A tryptophan on a helix near the N terminus was the most distinctive residue of this site, and all three loops of the starting nanobody touched it. The target was a deazaflavin-dependent oxidoreductase of the nitroreductase family, from Actinomycetes.

Target sequence: MAIAEDLDRATDSQWDWVAEHTRTYLGSGGTEGHENNGVRTLVLATTGRRTGTPRRTCLIYGTSGDEYVVVASKGGSEQDPAWFMNLEADPGVGVQVGTRRFTARARVASSAERPALWAQMVDIFPLYDDYAQKTDREIPIVLLTPLGGPR

Starting nanobody (VHH): DVQLVESGGGLVQPGGSLRLSCAASGRGVYLLIMGWFRQAPGKEREFIGAIWSITNKAYYAVSEKGRFTISRDNSKNTLYLQMNSLRPEDTAVYYCAATKYYDSPSDPGSYDYWGQGTLVTVSS

Computed backbone of the complex, before any changes:
Amino acid sequence: MAIAEDLDRATDSQWDWVAEHTRTYLGSGGTEGHENNGVRTLVLATTGRRTGTPRRTCLIYGTSGDEYVVVASKGGSEQDPAWFMNLEADPGVGVQVGTRRFTARARVASSAERPALWAQMVDIFPLYDDYAQKTDREIPIVLLTPLGGPR
Amino acid sequence: DVQLVESGGGLVQPGGSLRLSCAASGRGVYLLIMGWFRQAPGKEREFIGAIWSITNKAYYAVSEKGRFTISRDNSKNTLYLQMNSLRPEDTAVYYCAATKYYDSPSDPGSYDYWGQGTLVTVSS
């Protein structure tokens, strides 16, 4: 079964506000939740690296060509978010963008491409710069490449 | 760097309504969570509700009974608290609070920025 088909039954984020947003997003079939206050979000499902079970969260995204761009900031925490560690272990992920659901392959942005992607993401959500200043870790940027095309 | 200023407090009769405002200012200000608290004399600070800026959705204290509505004007970076059907028990100093970081919205320790408060007195 493809990971994208698990989105509806995946375990929610531990952050209640993210979990509620995710449930609204998926419960409406993506007609609610995609864009709010000029900010677009996607639902991401990863395979739990310890449990093997699907987990989901909702993330701000940007675009680069046909790829979706997300930031593993965890609000400036010194630790990477669980979804990032999950997709490092298994890069096959499920994605919903608005009403479209698909499987994607995740990769971490290279050092060469990161600066331009970071600048784009800060334009979308300026707090990423504040989060970067709060932590010593370099916040990863992840690119999600749709498999078989979106839709 | 971020300043919060509440306004709209005052004296109101029981059953009346008030709208409180909280203006956020500062260079490049962007806040993740903005919330309202209140403190009656001799009591602990009480969470009323908060808005997550990404979704503009309000989250209310479990004890909230639907008389209060929180909203936010993104263009002015202003948080509002609409209070209806006011009772003498609502007499308190009302505080605006905000943070740039993910944390529990009901915990006052989650908030980095606080206003000075605005007094609401509900009395005949």

All structures and outcomes here were computed, and none was confirmed by experiment. Numbering runs sequentially along each chain and follows no antibody scheme.

That tryptophan, Trp17, lay in one part of the target site with Trp15, Val18 and His21. Another part comprised Phe125 and the helical residues from Pro126 to Lys134. Each mutant was made from the current lead, initially the starting nanobody, and compared with it.

## Mutant 1: K100G

Lys100 in the binder's CDR3 lay against target Leu127, formed a salt bridge with Asp130 and hydrogen-bonded through its backbone to Tyr131. K100G yielded a looser predicted binder. The mutant could not be placed reliably, so its contacts were unknown. Glycine removes both the charge and the aliphatic stem, and it may also have loosened the loop.

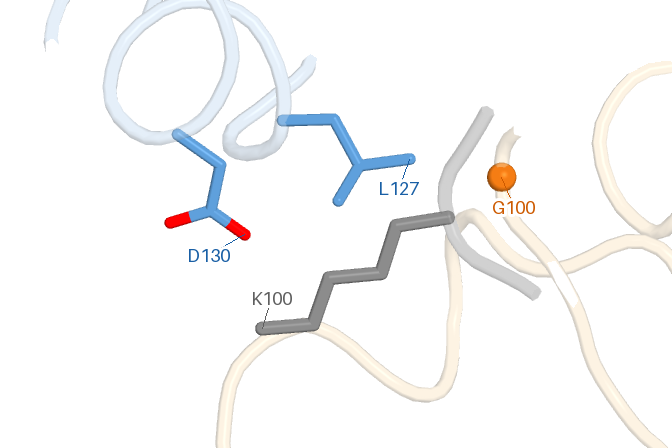
K100G laid onto the earlier pose, with the old side chain in gray, the new residue in orange and target Leu127 and Asp130 in blue. Dashes in these pictures mark polar contacts in a single prediction; the discussion ignores those that don't recur across predictions.

## Mutant 2: K57R

In CDR2, binder Lys57 made a hydrogen bond to target Thr24. Predicted affinity for K57R stayed about the same, and the lysine was kept. Arginine rested against Thr24 without that bond. Elsewhere, binder Tyr59 gained a hydrogen bond to target Asp16, while binder Tyr102 lost touch with Trp15. These changes may have cancelled out.

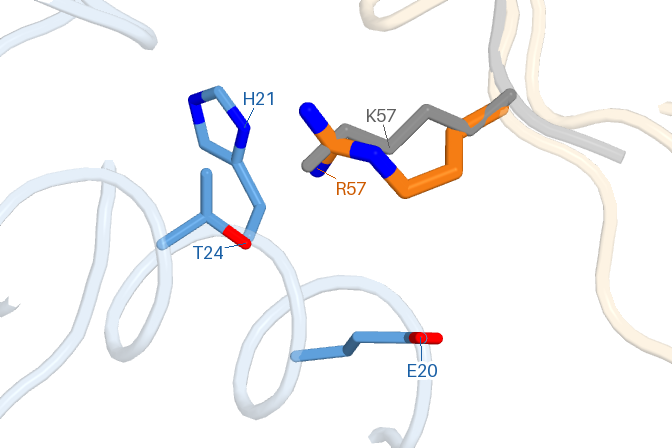
K57R beside target Glu20, His21 and Thr24.

## Mutant 3: Y101M

The ring of binder Tyr101, in CDR3, sat against target Tyr131 and Lys134. For Y101M, binding was expected to fall. No dependable complex emerged, but a flexible methionine was probably a poor substitute for a flat ring lying against an aromatic residue and a lysine stem.

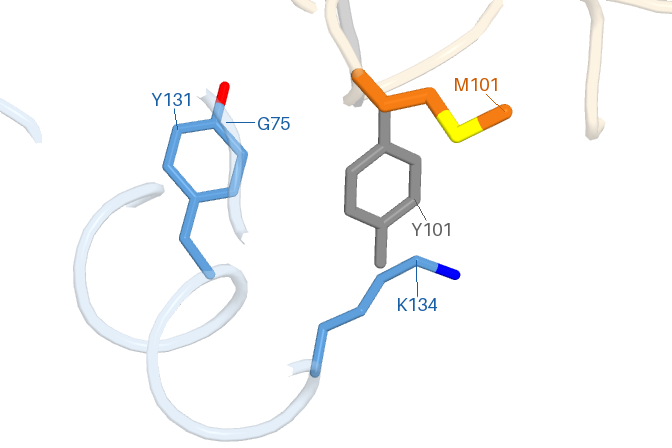
Y101M superimposed on the earlier pose, with target Gly75, Tyr131 and Lys134.

## Mutant 4: K57D

K57D reversed the charge of the CDR2 lysine that bonded to target Thr24. Its computed effect on binding was essentially neutral, and the current lead stood. Aspartate made no lasting contact with the target. Since lysine, arginine and aspartate all fared alike, neither the charge nor the hydrogen bond seemed to count for much here.

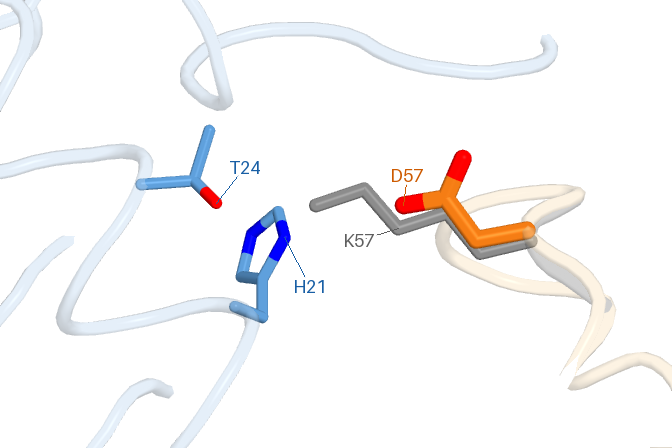
K57D with target His21 and Thr24.

## Mutant 5: N56Y

Binder Asn56, also in CDR2, leaned on Asn37 in a target loop. Following N56Y, the nanobody was predicted to bind less tightly. Its position on the target became uncertain. Perhaps the ring was too bulky to sit beside this polar loop, although a single substitution could not establish that.

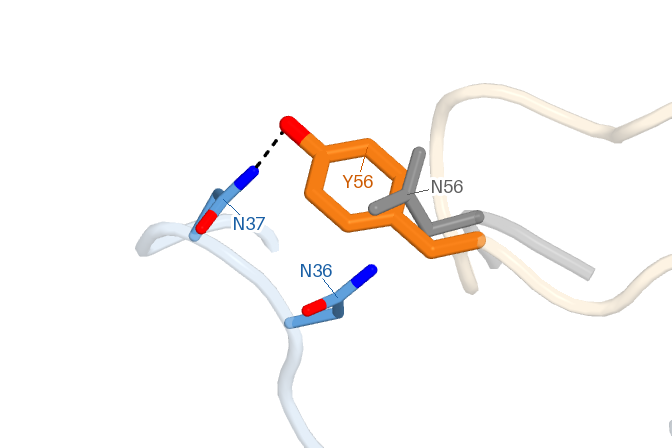
N56Y near target Asn36 and Asn37.

## Mutant 6: I54H

From CDR2, binder Ile54 reached a hydrophobic patch formed by target Ile60 and Phe125. I54H yielded a far looser binder in the prediction. There was no trustworthy pose to inspect. The likely problem was putting a polar imidazole, whose nitrogens need hydrogen-bond partners, where a branched hydrocarbon had met a nonpolar surface.

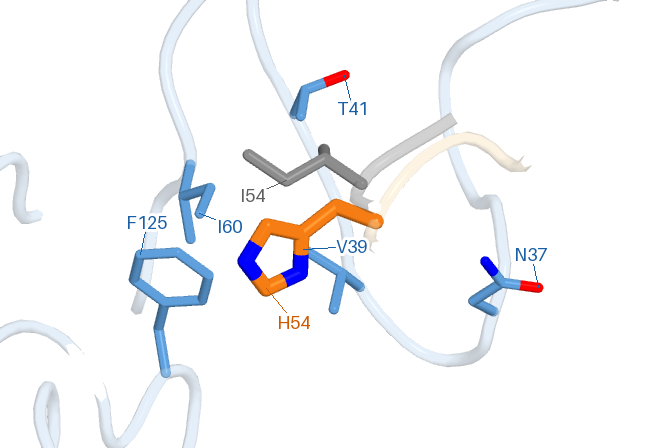
I54H laid onto the earlier pose among target Asn37, Val39, Thr41, Ile60 and Phe125.

## Mutant 7: K100R

K100R kept the positive charge of the CDR3 lysine that paired with target Asp130 and lay along Leu127. Predicted affinity declined from that of the current lead, and the binding mode was left unresolved. Charge alone was apparently insufficient. Arginine's longer reach and broad guanidinium group may not have allowed the same combination of packing and salt bridge.

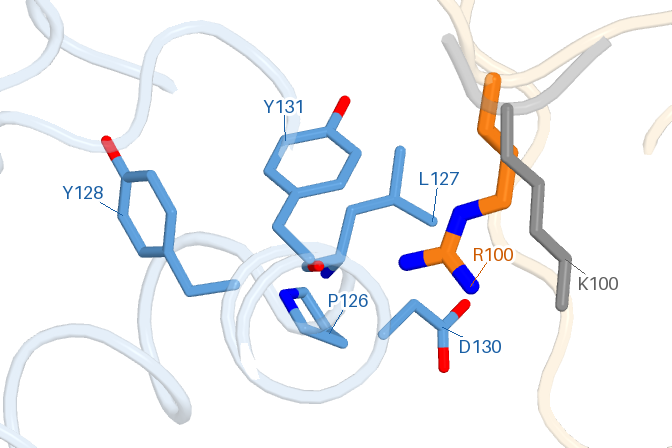
K100R overlaid on the earlier pose, with target Pro126, Leu127, Tyr128, Asp130 and Tyr131.

## Mutant 8: Y59L

Binder Tyr59, in CDR2, was one of the side chains surrounding target Trp17. The modelled effect of Y59L on binding was favorable, and this mutant became the current lead. Leucine touched the same tryptophan, so the contacts alone did not explain the gain. A smaller aliphatic side chain may simply have fitted the indole better.

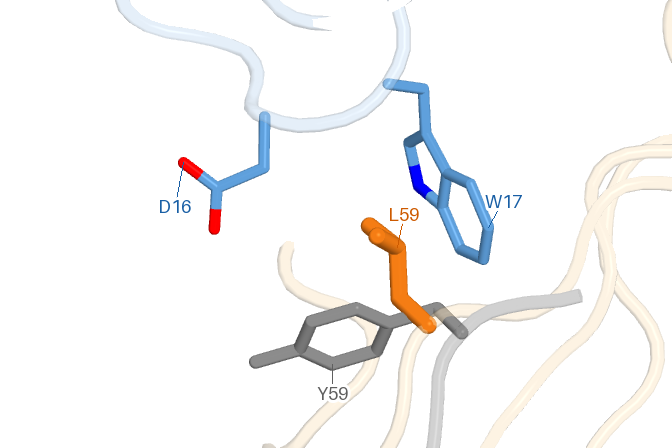
Y59L beside target Asp16 and Trp17.

## Mutant 9: W52A

The large ring of binder Trp52, in CDR2, spanned target Trp17, Val18 and His21. For W52A, made on the Y59L background, binding was expected to fall sharply. No reliable arrangement of the two proteins was found. A lone methyl group presumably offered too little hydrophobic surface to hold this helix.

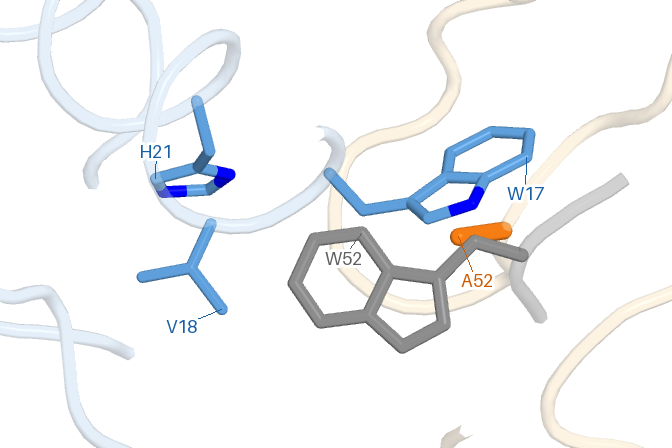
W52A with target Trp17, Val18 and His21.

## Mutant 10: I33V

In the current lead, Ile33 of CDR1 only grazed target Trp17. I33V brought a decline in predicted affinity and was not kept. Valine actually settled against Trp17, so the contacts gave no reason for the loss. The missing methyl group might have supported neighboring binder side chains.

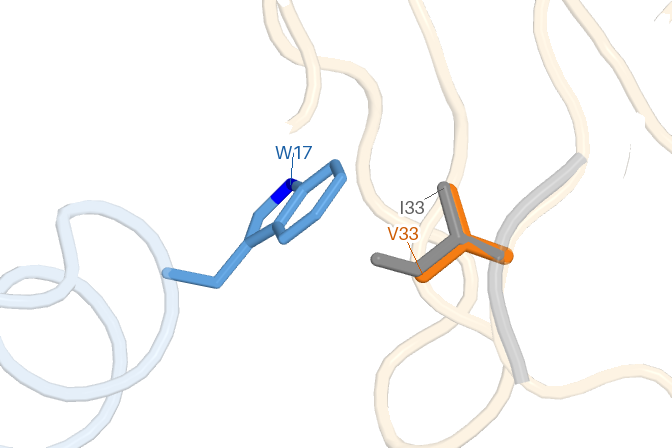
I33V next to target Trp17.

## Mutant 11: K100N

K100N put a short, neutral amide in place of the CDR3 lysine, which still engaged target Leu127, Asp130 and Tyr131. The predicted effect on binding was strongly detrimental, and no contacts could be assigned with confidence. Asparagine cannot form a salt bridge and has little hydrocarbon to lay against Leu127, either of which could have mattered.

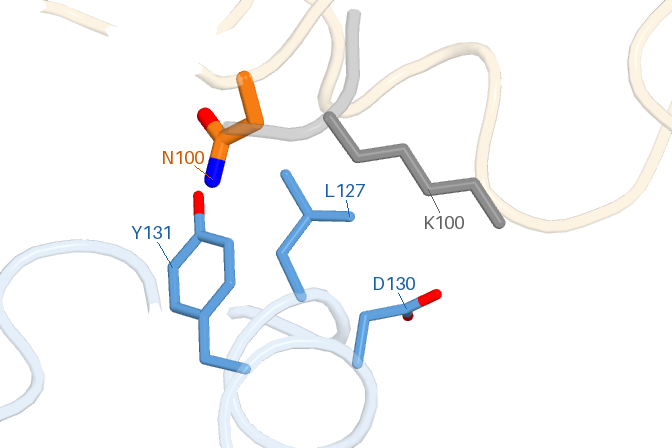
K100N placed on the earlier pose, with target Leu127, Asp130 and Tyr131.

## Mutant 12: D103G

Binder Asp103, in CDR3, made only glancing contact with target Trp15. Following D103G, the nanobody was predicted to bind more tightly, and Y59L/D103G became the current lead. Glycine was just as marginal against Trp15, but its neighbor Tyr102 now reached target Gly75. The benefit may have been indirect, with a freer backbone or the removal of a charge letting the loop settle.

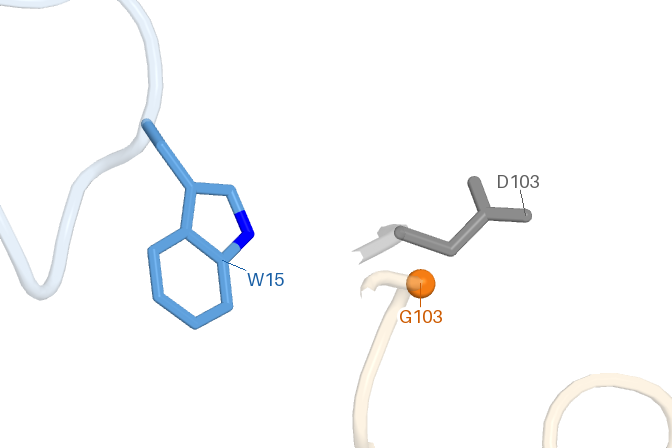
D103G near target Trp15.

## Mutant 13: K100M

Binder Lys100 now lay against both Leu127 and Asp130 of the target, keeping its salt bridge and its backbone bond to Tyr131. K100M yielded a much looser predicted binder, with no well-defined placement. Methionine approximates the lysine stem without its charge, so this result pointed to the salt bridge. Taken with glycine, arginine and asparagine, it suggested that the position needed both lysine's charge and its shape.

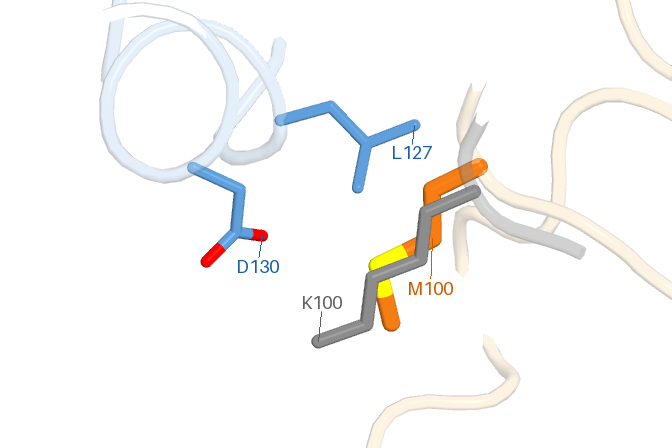
K100M beside target Leu127 and Asp130.

## Mutant 14: W52V

In the current lead, Trp52 of CDR2 covered target Trp15, Trp17, Val18 and His21. Predicted affinity for W52V went up, and the substitution was carried forward.

Valine touched only Trp17, but binder Ile54, Thr55 and Tyr102 now closed around that ring as well. In exchange, binder Leu32 came off target Leu127, binder Ile33 came off Trp17, and the backbone of Ile54 lost a hydrogen bond to target Asn36. Valine plausibly left room for this repacking while keeping hydrophobic bulk that alanine lacked. Alanine had been tried before D103G was present, however, so the background may also have contributed to the difference.

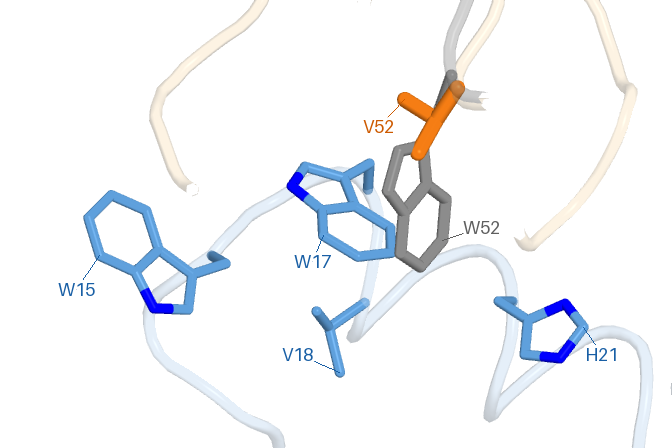
W52V with target Trp15, Trp17, Val18 and His21.

## Mutant 15: Y101L

Tyr101 in the binder's CDR3 still rested on target Tyr131 and Lys134. For Y101L, binding was expected to fall, and the tyrosine stayed. Leucine kept both partners, so the difference presumably lay in how well it packed. As with methionine, hydrophobicity did not seem to replace the tyrosine ring.

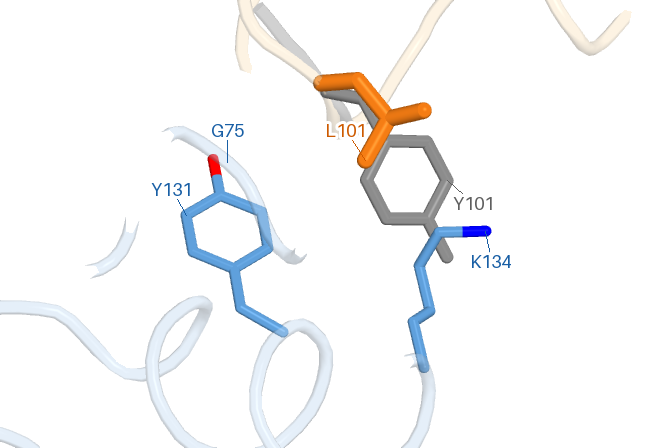
Y101L with target Gly75, Tyr131 and Lys134.

## What the target asked of a binder

The best design overall was W52V/Y59L/D103G. It was predicted to bind far better than the start, and its interface was modelled with confidence.

Final sequence: DVQLVESGGGLVQPGGSLRLSCAASGRGVYLLIMGWFRQAPGKEREFIGAIVSITNKALYAVSEKGRFTISRDNSKNTLYLQMNSLRPEDTAVYYCAATKYYGSPSDPGSYDYWGQGTLVTVSS

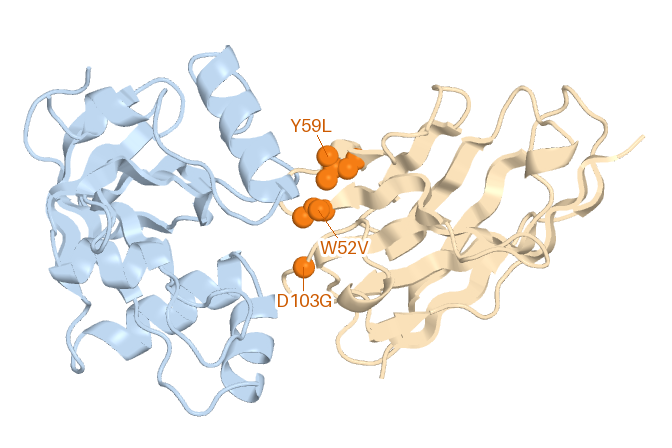
The whole final complex, with the target in pale blue, the binder in pale orange and the side chains that differ from the start as orange spheres.

The predictions favored enclosing target Trp17 with mostly compact side chains. Binder Val52, Ile54, Thr55, Leu59 and Pro105 gathered around it with Tyr102, and the backbone of Gly103 hydrogen-bonded to it. Branched aliphatic residues did better than the original aromatics at 52 and 59, and glycine did better than aspartate at 103. Ile54 also bridged to target Ile60 and Phe125, where a nonpolar side chain appeared to be needed.

Across the site, the predictions favored lysine at binder position 100 for target Leu127 and Asp130, and tyrosine at 101 for Tyr131 and Lys134. Binder Tyr30 lay over target Phe125, Pro126 and Leu127, and framework Asn74 hydrogen-bonded to target Asn37, though neither binder residue was varied. Position 57 tolerated either charge.

On these predictions, the binder changes most worth avoiding were replacing Lys100, putting histidine at 54 and cutting 52 back to alanine. Exchanging Tyr101 for a nonaromatic residue, enlarging Asn56 to tyrosine and shortening Ile33 to valine were also disfavored.